The site on this STAS domain-containing protein from Shewanellaceae poses a problem of mixed chemistry. Its mostly helical surface sets aromatic and aliphatic side chains among charged and polar ones, so a binder has to cover greasy patches while leaving the polar groups either water or a partner. The binder here is a nanobody (VHH). All structures and binding effects below are predictions, and none of these binders has been made or assayed.

Target sequence: MAEFQNYNNYCKVTGRLARQDVVTLWPKQDTLLAAEVELMDLSALEFIDSSGIAFLFHLVEQQQQANKPLKLINPAEQLQPLIALYNLQTLFSEA

Starting nanobody: QVQLVESGGGLVQAGGSLRLSCAASGFGSGILAMHWYRQAPGKEREWVAAIIADDGFTHYADSVKGRFTISRDNAKNTVYLQMNSLKPEDTAVYYCNVLGQPRGGPLRFYWGQGTQVTVSS

Here is the predicted structure of the unmutated complex.
Amino acid sequence: MAEFQNYNNYCKVTGRLARQDVVTLWPKQDTLLAAEVELMDLSALEFIDSSGIAFLFHLVEQQQQANKPLKLINPAEQLQPLIALYNLQTLFSEA
Amino acid sequence: QVQLVESGGGLVQAGGSLRLSCAASGFGSGILAMHWYRQAPGKEREWVAAIIADDGFTHYADSVKGRFTISRDNAKNTVYLQMNSLKPEDTAVYYCNVLGQPRGGPLRFYWGQGTQVTVSS
């Protein structure tokens, strides 16, 4: 299950975001990001599926509505096919 | 062009049921997930449920788990929310939301106009 490691304005996500993990993480989403976080680093994310992608987009949207814009940065190499498939360049650009 | 049309809202007594529908057009096969959100008067919009397009897996907010069921008709790109055992606190405008990629563009959220649900005691 993915862990969210907060360091000042930076959150590093490790592990996996698959559907079973998302079932556990979504109800406690308010506990995952420290108040000052602006950047979510995905360099250590080992696995993600469609539920994981939907959850990441949800977090970005939730933070946008709270006026705490969140940028996703440093996608791991295994995420590159998903970035190409879904044309996610704008989600990760201009970090 | 992308269009989301919600329907099925209305006035219902506590304990009753309603079924919301949202027809999504303009996405073709480019839908990743479909959602319902709601916004009660004086509150921020909150997520209610999601269904993932490729495997049909569903996720629910704790406040509706066991009472609401999200489902999808893949052939028509229509998402449903079956709401049972309704409570006055479920009173809100319910918004359809699609995480989708029309014509191979970027994956984005698209929002409907909303449908009012009012639950009286």

Numbering runs sequentially along each chain and follows no antibody scheme. Residues belong to the nanobody unless marked as the target's. Each mutant is compared with the parent sequence, meaning the best design up to that point.

The first mutant is I52L, in CDR2, where the isoleucine only grazes target S50, S51 and A54. The substitution is computed to be favorable and enters the parent sequence. L52 packs against target W26 and S51. Elsewhere, Y37 gains a hydrogen bond to target Q62, and L107 loses contact with target L88. Leucine has the same volume as isoleucine but branches farther from the backbone, which probably helps it reach the tryptophan ring.

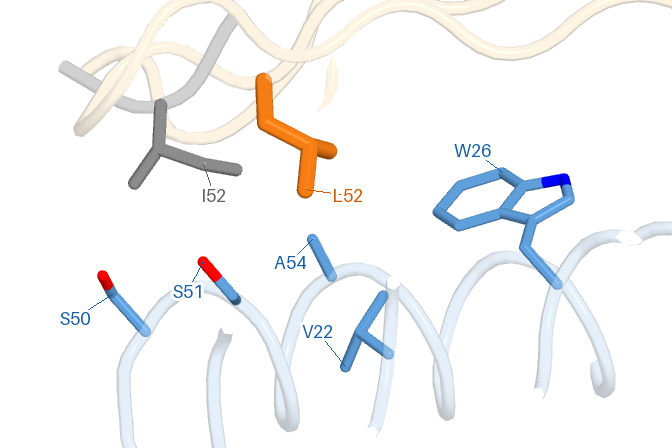
I52L is shown with the old side chain in gray, the new one in orange, and target V22, W26, S50, S51 and A54 in blue. Throughout, dashed lines are the polar contacts of just the one model drawn; the text goes by what most predictions agree on, which may be fewer bonds.

L107I alters a CDR3 leucine that lies against target F57 and Y86 and shares a backbone-to-backbone hydrogen bond with the latter. It is computed to be strongly unfavorable, so L107 stays. The mutant cannot be placed reliably on the target, leaving no contacts to interpret. One possibility is that branching next to the backbone disturbs both the packing and the hydrogen bond.

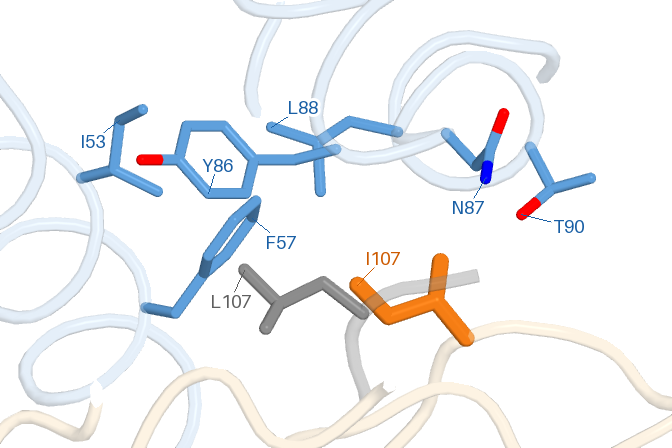
L107I is shown among target I53, F57, Y86, N87, L88 and T90.

G105E replaces a CDR3 glycine that makes glancing contact with target Y86 and N87. This mutant is computed to be strongly favorable and becomes the parent sequence. E105 merely brushes target N87, while Y37 picks up contact with target Q65. These contacts do not explain so large an effect, although replacing a flexible glycine might steady the loop.

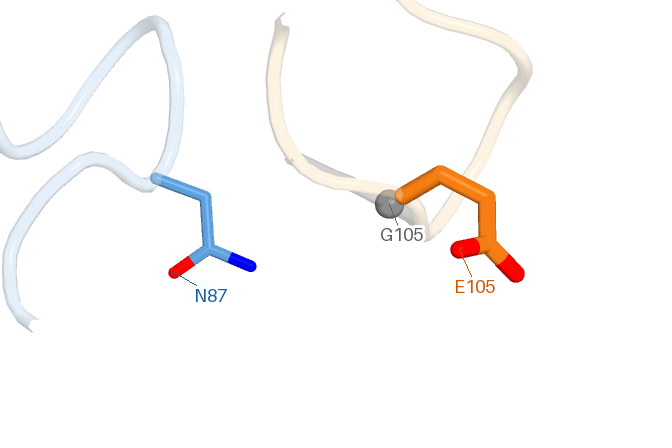
G105E is shown beside target N87.

L52N+F109Y changes both the leucine resting on target W26 and S51 and a CDR3 phenylalanine resting on target F57 and E61. The pair is computed to be unfavorable and is dropped. Y109 keeps its packing and adds hydrogen bonds to the backbone of target F57 and H58, but N52 only skims target S51. H35 loses target W26 and H58, and W47 loses target Q62. Poorer nonpolar cover of the target tryptophan may outweigh the new bonds, though neither substitution is assessed alone.

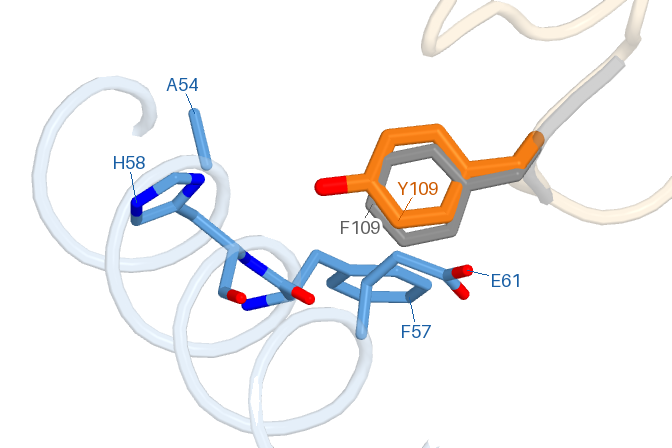
The F109Y substitution is shown with target A54, F57, H58 and E61.

In D54G+F109M, the CDR2 aspartate being replaced forms a salt bridge with target R19, and the phenylalanine contacts target F57 and E61. Together the substitutions are computed to be favorable, and both are carried forward. G54 has no persistent contact, while M109 keeps the phenylalanine's partners. H35 parts from target H58, and Y37 from target Q65. Flexible methionine may fit better, or glycine may relax CDR2, but the credit cannot be assigned to either.

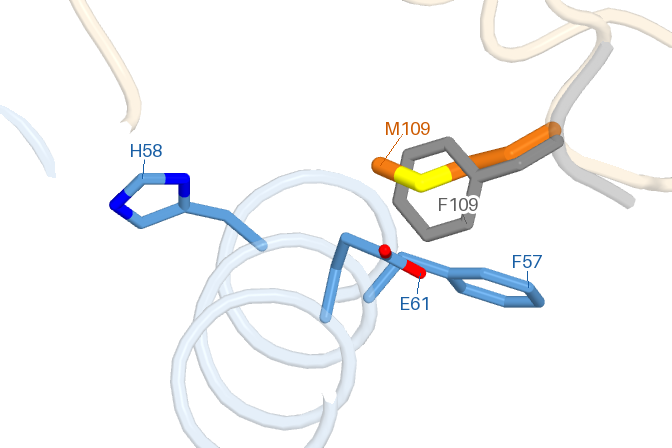
The F109M substitution is shown with target F57, H58 and E61.

G104S adds a small polar side chain at a CDR3 position that has no lasting contact in the parent sequence. The effect is computed to be neutral, and glycine is retained. S104 hydrogen-bonds through its backbone to target N87. Such a bond may do little more than replace one to water.

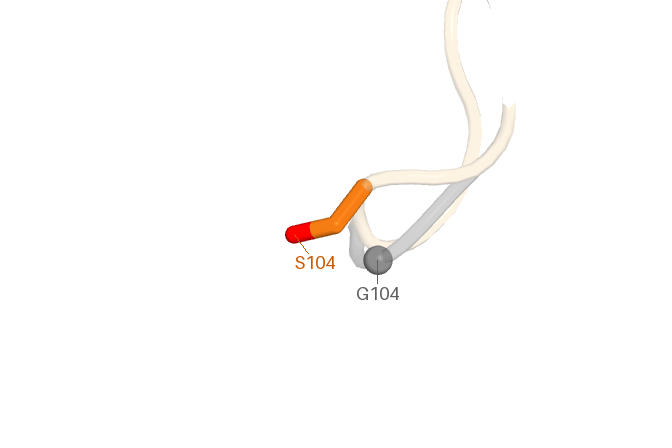
G104S is shown with no target residue near enough to draw.

H59G removes a CDR2 histidine that leans on target W26. Its removal is computed to make little difference and is not adopted. G59 hardly reaches the tryptophan, but the nanobody's F57 now packs there, and H35 gains contact with target H58. Neighboring rings seem able to compensate for the missing one.

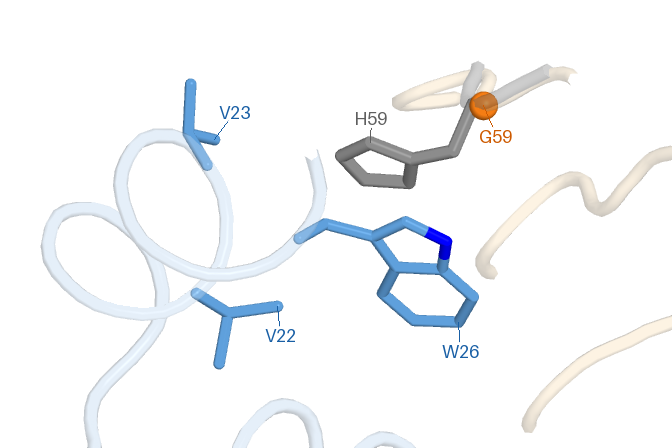
H59G is shown with target V22, V23 and W26.

F57G takes the ring off the nanobody's own F57, a CDR2 residue that touches target V23. This mutant is computed to be about level with the parent sequence, which is kept. G57 makes no stable contact, while L52 gains one with target A54. The ring's contact with the valine is probably a minor or replaceable part of the interface.

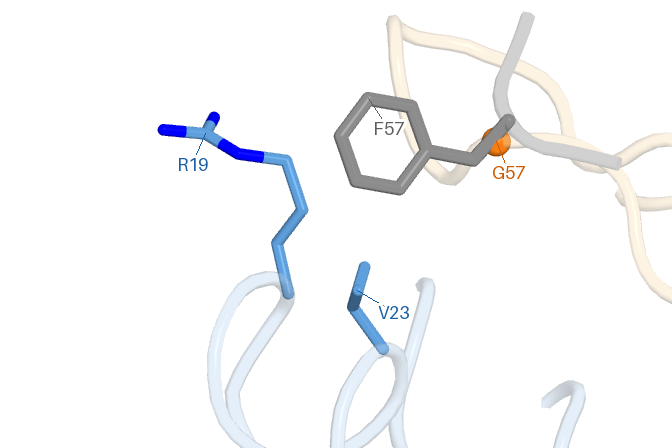
The nanobody's F57G substitution is shown with target R19 and V23.

L107M+M109L swaps two CDR3 side chains. L107 sits against target F57 and Y86, with its backbone bonded to that of the tyrosine, and M109 touches target F57 and E61. The swap is computed to be highly unfavorable and is discarded. Both positions keep their packing partners and M107 adds target L88, but its backbone now bonds to target N87 and T90 instead. Q101 loses its hydrogen bond to the backbone of target L85, P106 leaves target N87, and H35 leaves target W26. Despite some gains by L32 and E105, this suggests that CDR3 has slipped into a poorer alignment, for which either substitution could be responsible.

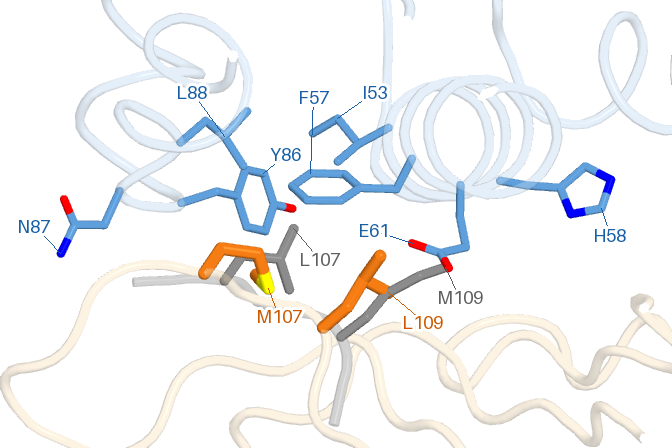
L107M+M109L is shown with target residues including F57, E61, Y86, N87 and L88.

L32Y+G104H puts rings in place of a CDR1 leucine that contacts target Y86 and a glycine with no regular partner. The combination is computed to be strongly unfavorable, and the parent sequence stands. No trustworthy bound arrangement emerges for the mutant. Crowding near the target tyrosine is plausible, but there are no contacts to show this or to single out one substitution.

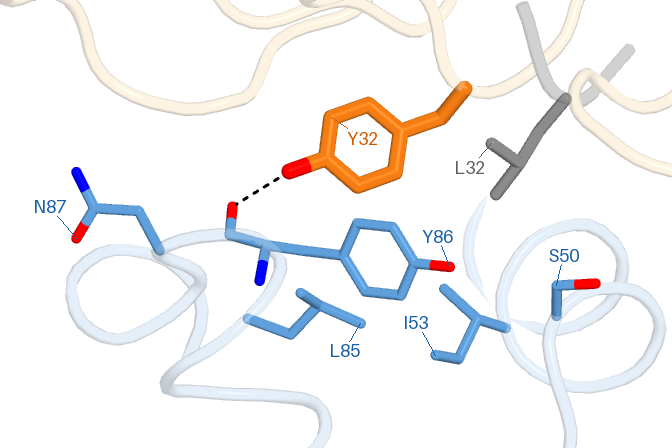
The L32Y substitution is shown with target S50, I53, L85, Y86 and N87.

L52Y exchanges the leucine on target W26 for a larger, aromatic residue. The result is computed to be very unfavorable, so leucine remains. Y52 packs against target S51 instead of the tryptophan, which A50 also loses. The framework contacts rearrange, with Y37 moving from target E61 to target H58, and the R45 backbone bonding to target Q62 as W47 leaves it. The tyrosine may be too bulky to fit without displacing the surrounding surface.

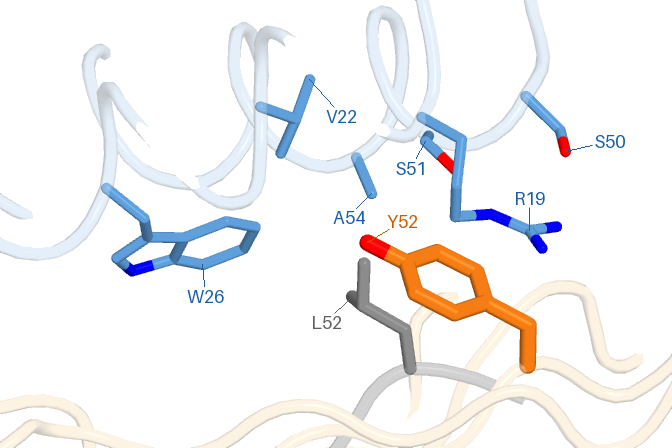
L52Y is shown with target R19, V22, W26, S50, S51 and A54.

G104W+L107Y enlarges two CDR3 residues: the glycine, which has no consistent contact, and the leucine that packs against target F57 and Y86 and bonds to the latter's backbone. This mutant is computed to be strongly unfavorable and is set aside. W104 finds no steady partner. Y107 touches target Y86 and L88 but not target F57, and its backbone bonds shift to target N87 and T90. Q101 loses its bond to target L85, L32 loses target Y86, and H35 loses target W26. The resemblance to L107M+M109L suggests that replacing L107 shifts the loop, although W104 may contribute.

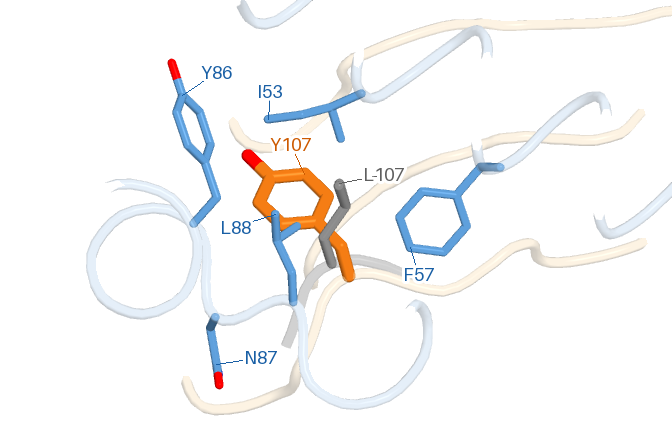
The L107Y substitution is shown with target I53, F57, Y86, N87 and L88.

A50T modestly enlarges a CDR2 alanine that sits against target W26. It is computed to be neutral, and the parent sequence keeps alanine. T50 still contacts the tryptophan, whereas H35 no longer does. There appears to be room for threonine, with no net benefit from the extra atoms.

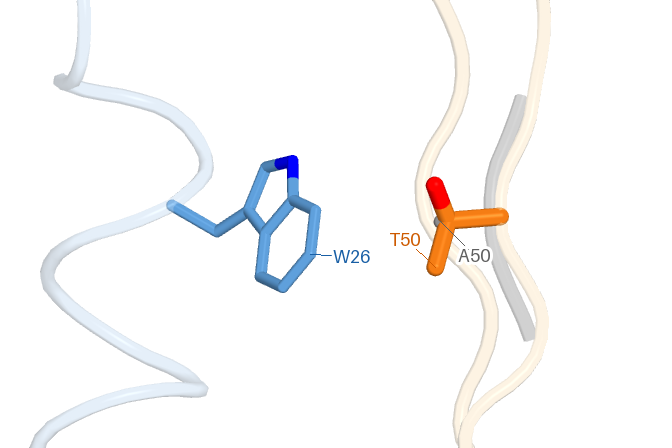
A50T is shown next to target W26.

L52F places a ring without a hydroxyl where leucine meets target W26. The substitution is computed to be highly unfavorable and is not kept. F52 packs against target V22, W26, S51 and A54, so the contacts alone do not explain the penalty. Together with L52Y, the result suggests that a rigid ring fits this space poorly, even when it touches more of the target.

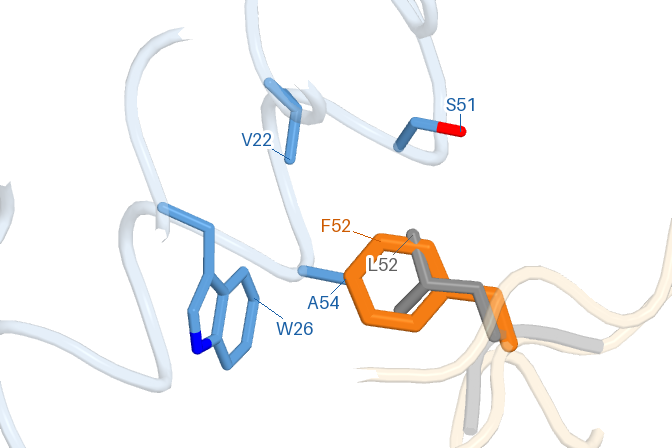
L52F is shown with target V22, W26, S51 and A54.

D55R reverses the charge of a CDR2 aspartate lying against target R19. The reversal is computed to be strongly unfavorable, and D55 stays. The mutant has no dependable modelled position on the target. Repulsion between the two arginines is a likely cause, though the added bulk could also matter.

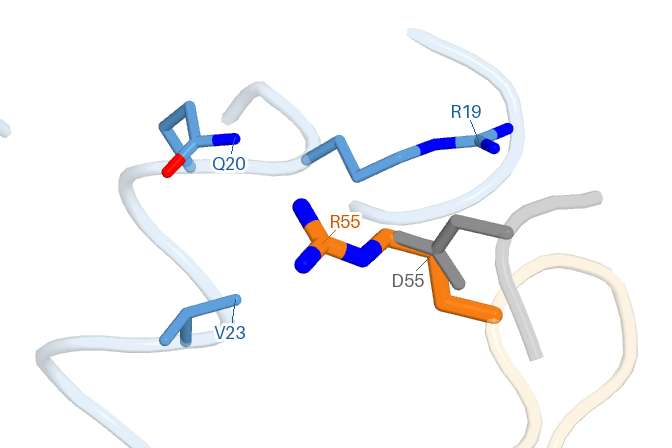
D55R is shown with target R19, Q20 and V23.

A50L puts a longer, branched side chain in place of the alanine touching target W26. This is computed to be very unfavorable, leaving the parent sequence unchanged. L50 holds on to the tryptophan, but H35 loses it, R45 loses target Q65, and Y37 trades target E61 for target H58. Since threonine is tolerated, leucine probably exceeds the available room and pushes the neighboring framework out of place.

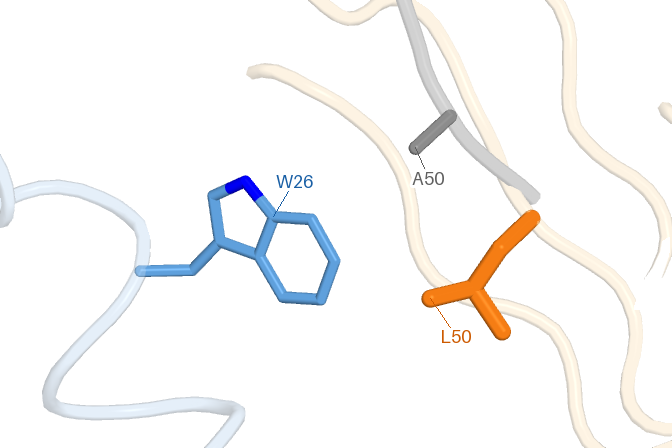
A50L is shown next to target W26.

G54A adds a methyl group to a CDR2 glycine that has no sustained contact with the target. The addition is computed to be neutral and is not carried forward. A54 lightly touches target S50 and S51, and L32 gains contact with target I53. The position seems to accept either small residue, which argues against a strict need for glycine's flexibility.

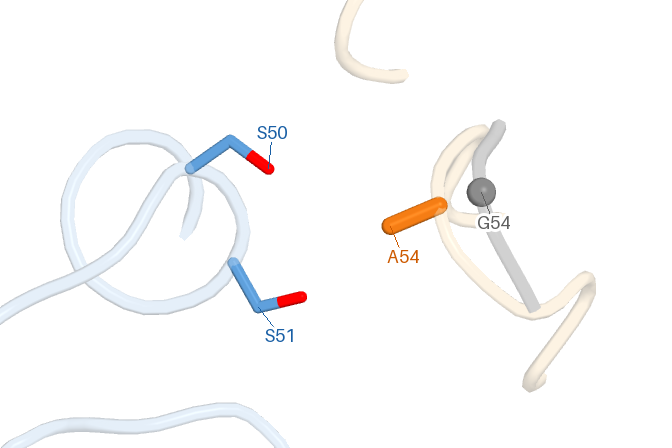
G54A is shown with target S50 and S51.

The best design overall is I52L+D54G+G105E+F109M. It is computed to be far more favorable than the starting nanobody, and its interface is predicted with confidence.

Final nanobody: QVQLVESGGGLVQAGGSLRLSCAASGFGSGILAMHWYRQAPGKEREWVAAILAGDGFTHYADSVKGRFTISRDNAKNTVYLQMNSLKPEDTAVYYCNVLGQPRGEPLRMYWGQGTQVTVSS

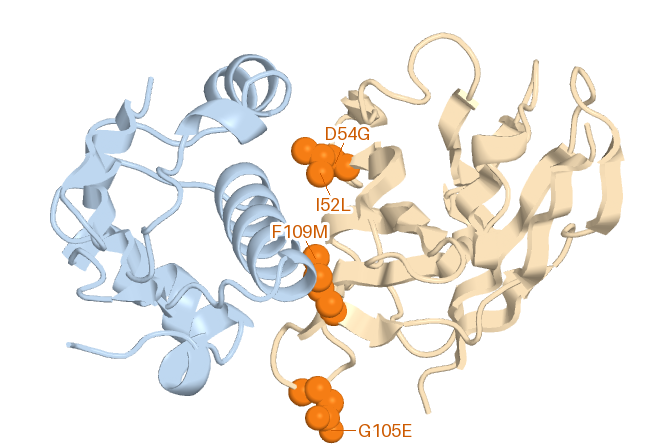
The whole final complex is shown with the target in pale blue, the nanobody in pale orange, and the side chains that differ from the start as orange spheres.

The predictions favor a binder that fits closely around two aromatic regions of this target. The first is target W26, which is surrounded by H35, W47, A50, L52 and H59. Position 52 does best with leucine, ahead of isoleucine and far ahead of phenylalanine or tyrosine. Position 50 should stay small, as alanine or threonine. The nanobody's F57 and H59 can each be removed singly at little predicted cost. Near target R19, aspartate is much preferred to arginine at position 55, while glycine and alanine serve about equally at position 54.

The second region is target F57 and Y86, covered mainly by CDR3 with help from L32. Here the predictions favor leucine at position 107, its backbone bonded to that of target Y86, with Q101 bonded to the backbone of target L85. L99 and M109 complete the cover of target F57, although methionine's benefit is seen only together with D54G. Glutamate is strongly preferred to glycine at position 105 despite making little contact. The things to avoid are extra bulk beside target W26, a positive charge facing target R19, and substitutions that shift CDR3 along the target's backbone. Added contacts or hydrogen bonds alone are a poor guide to predicted binding at this site.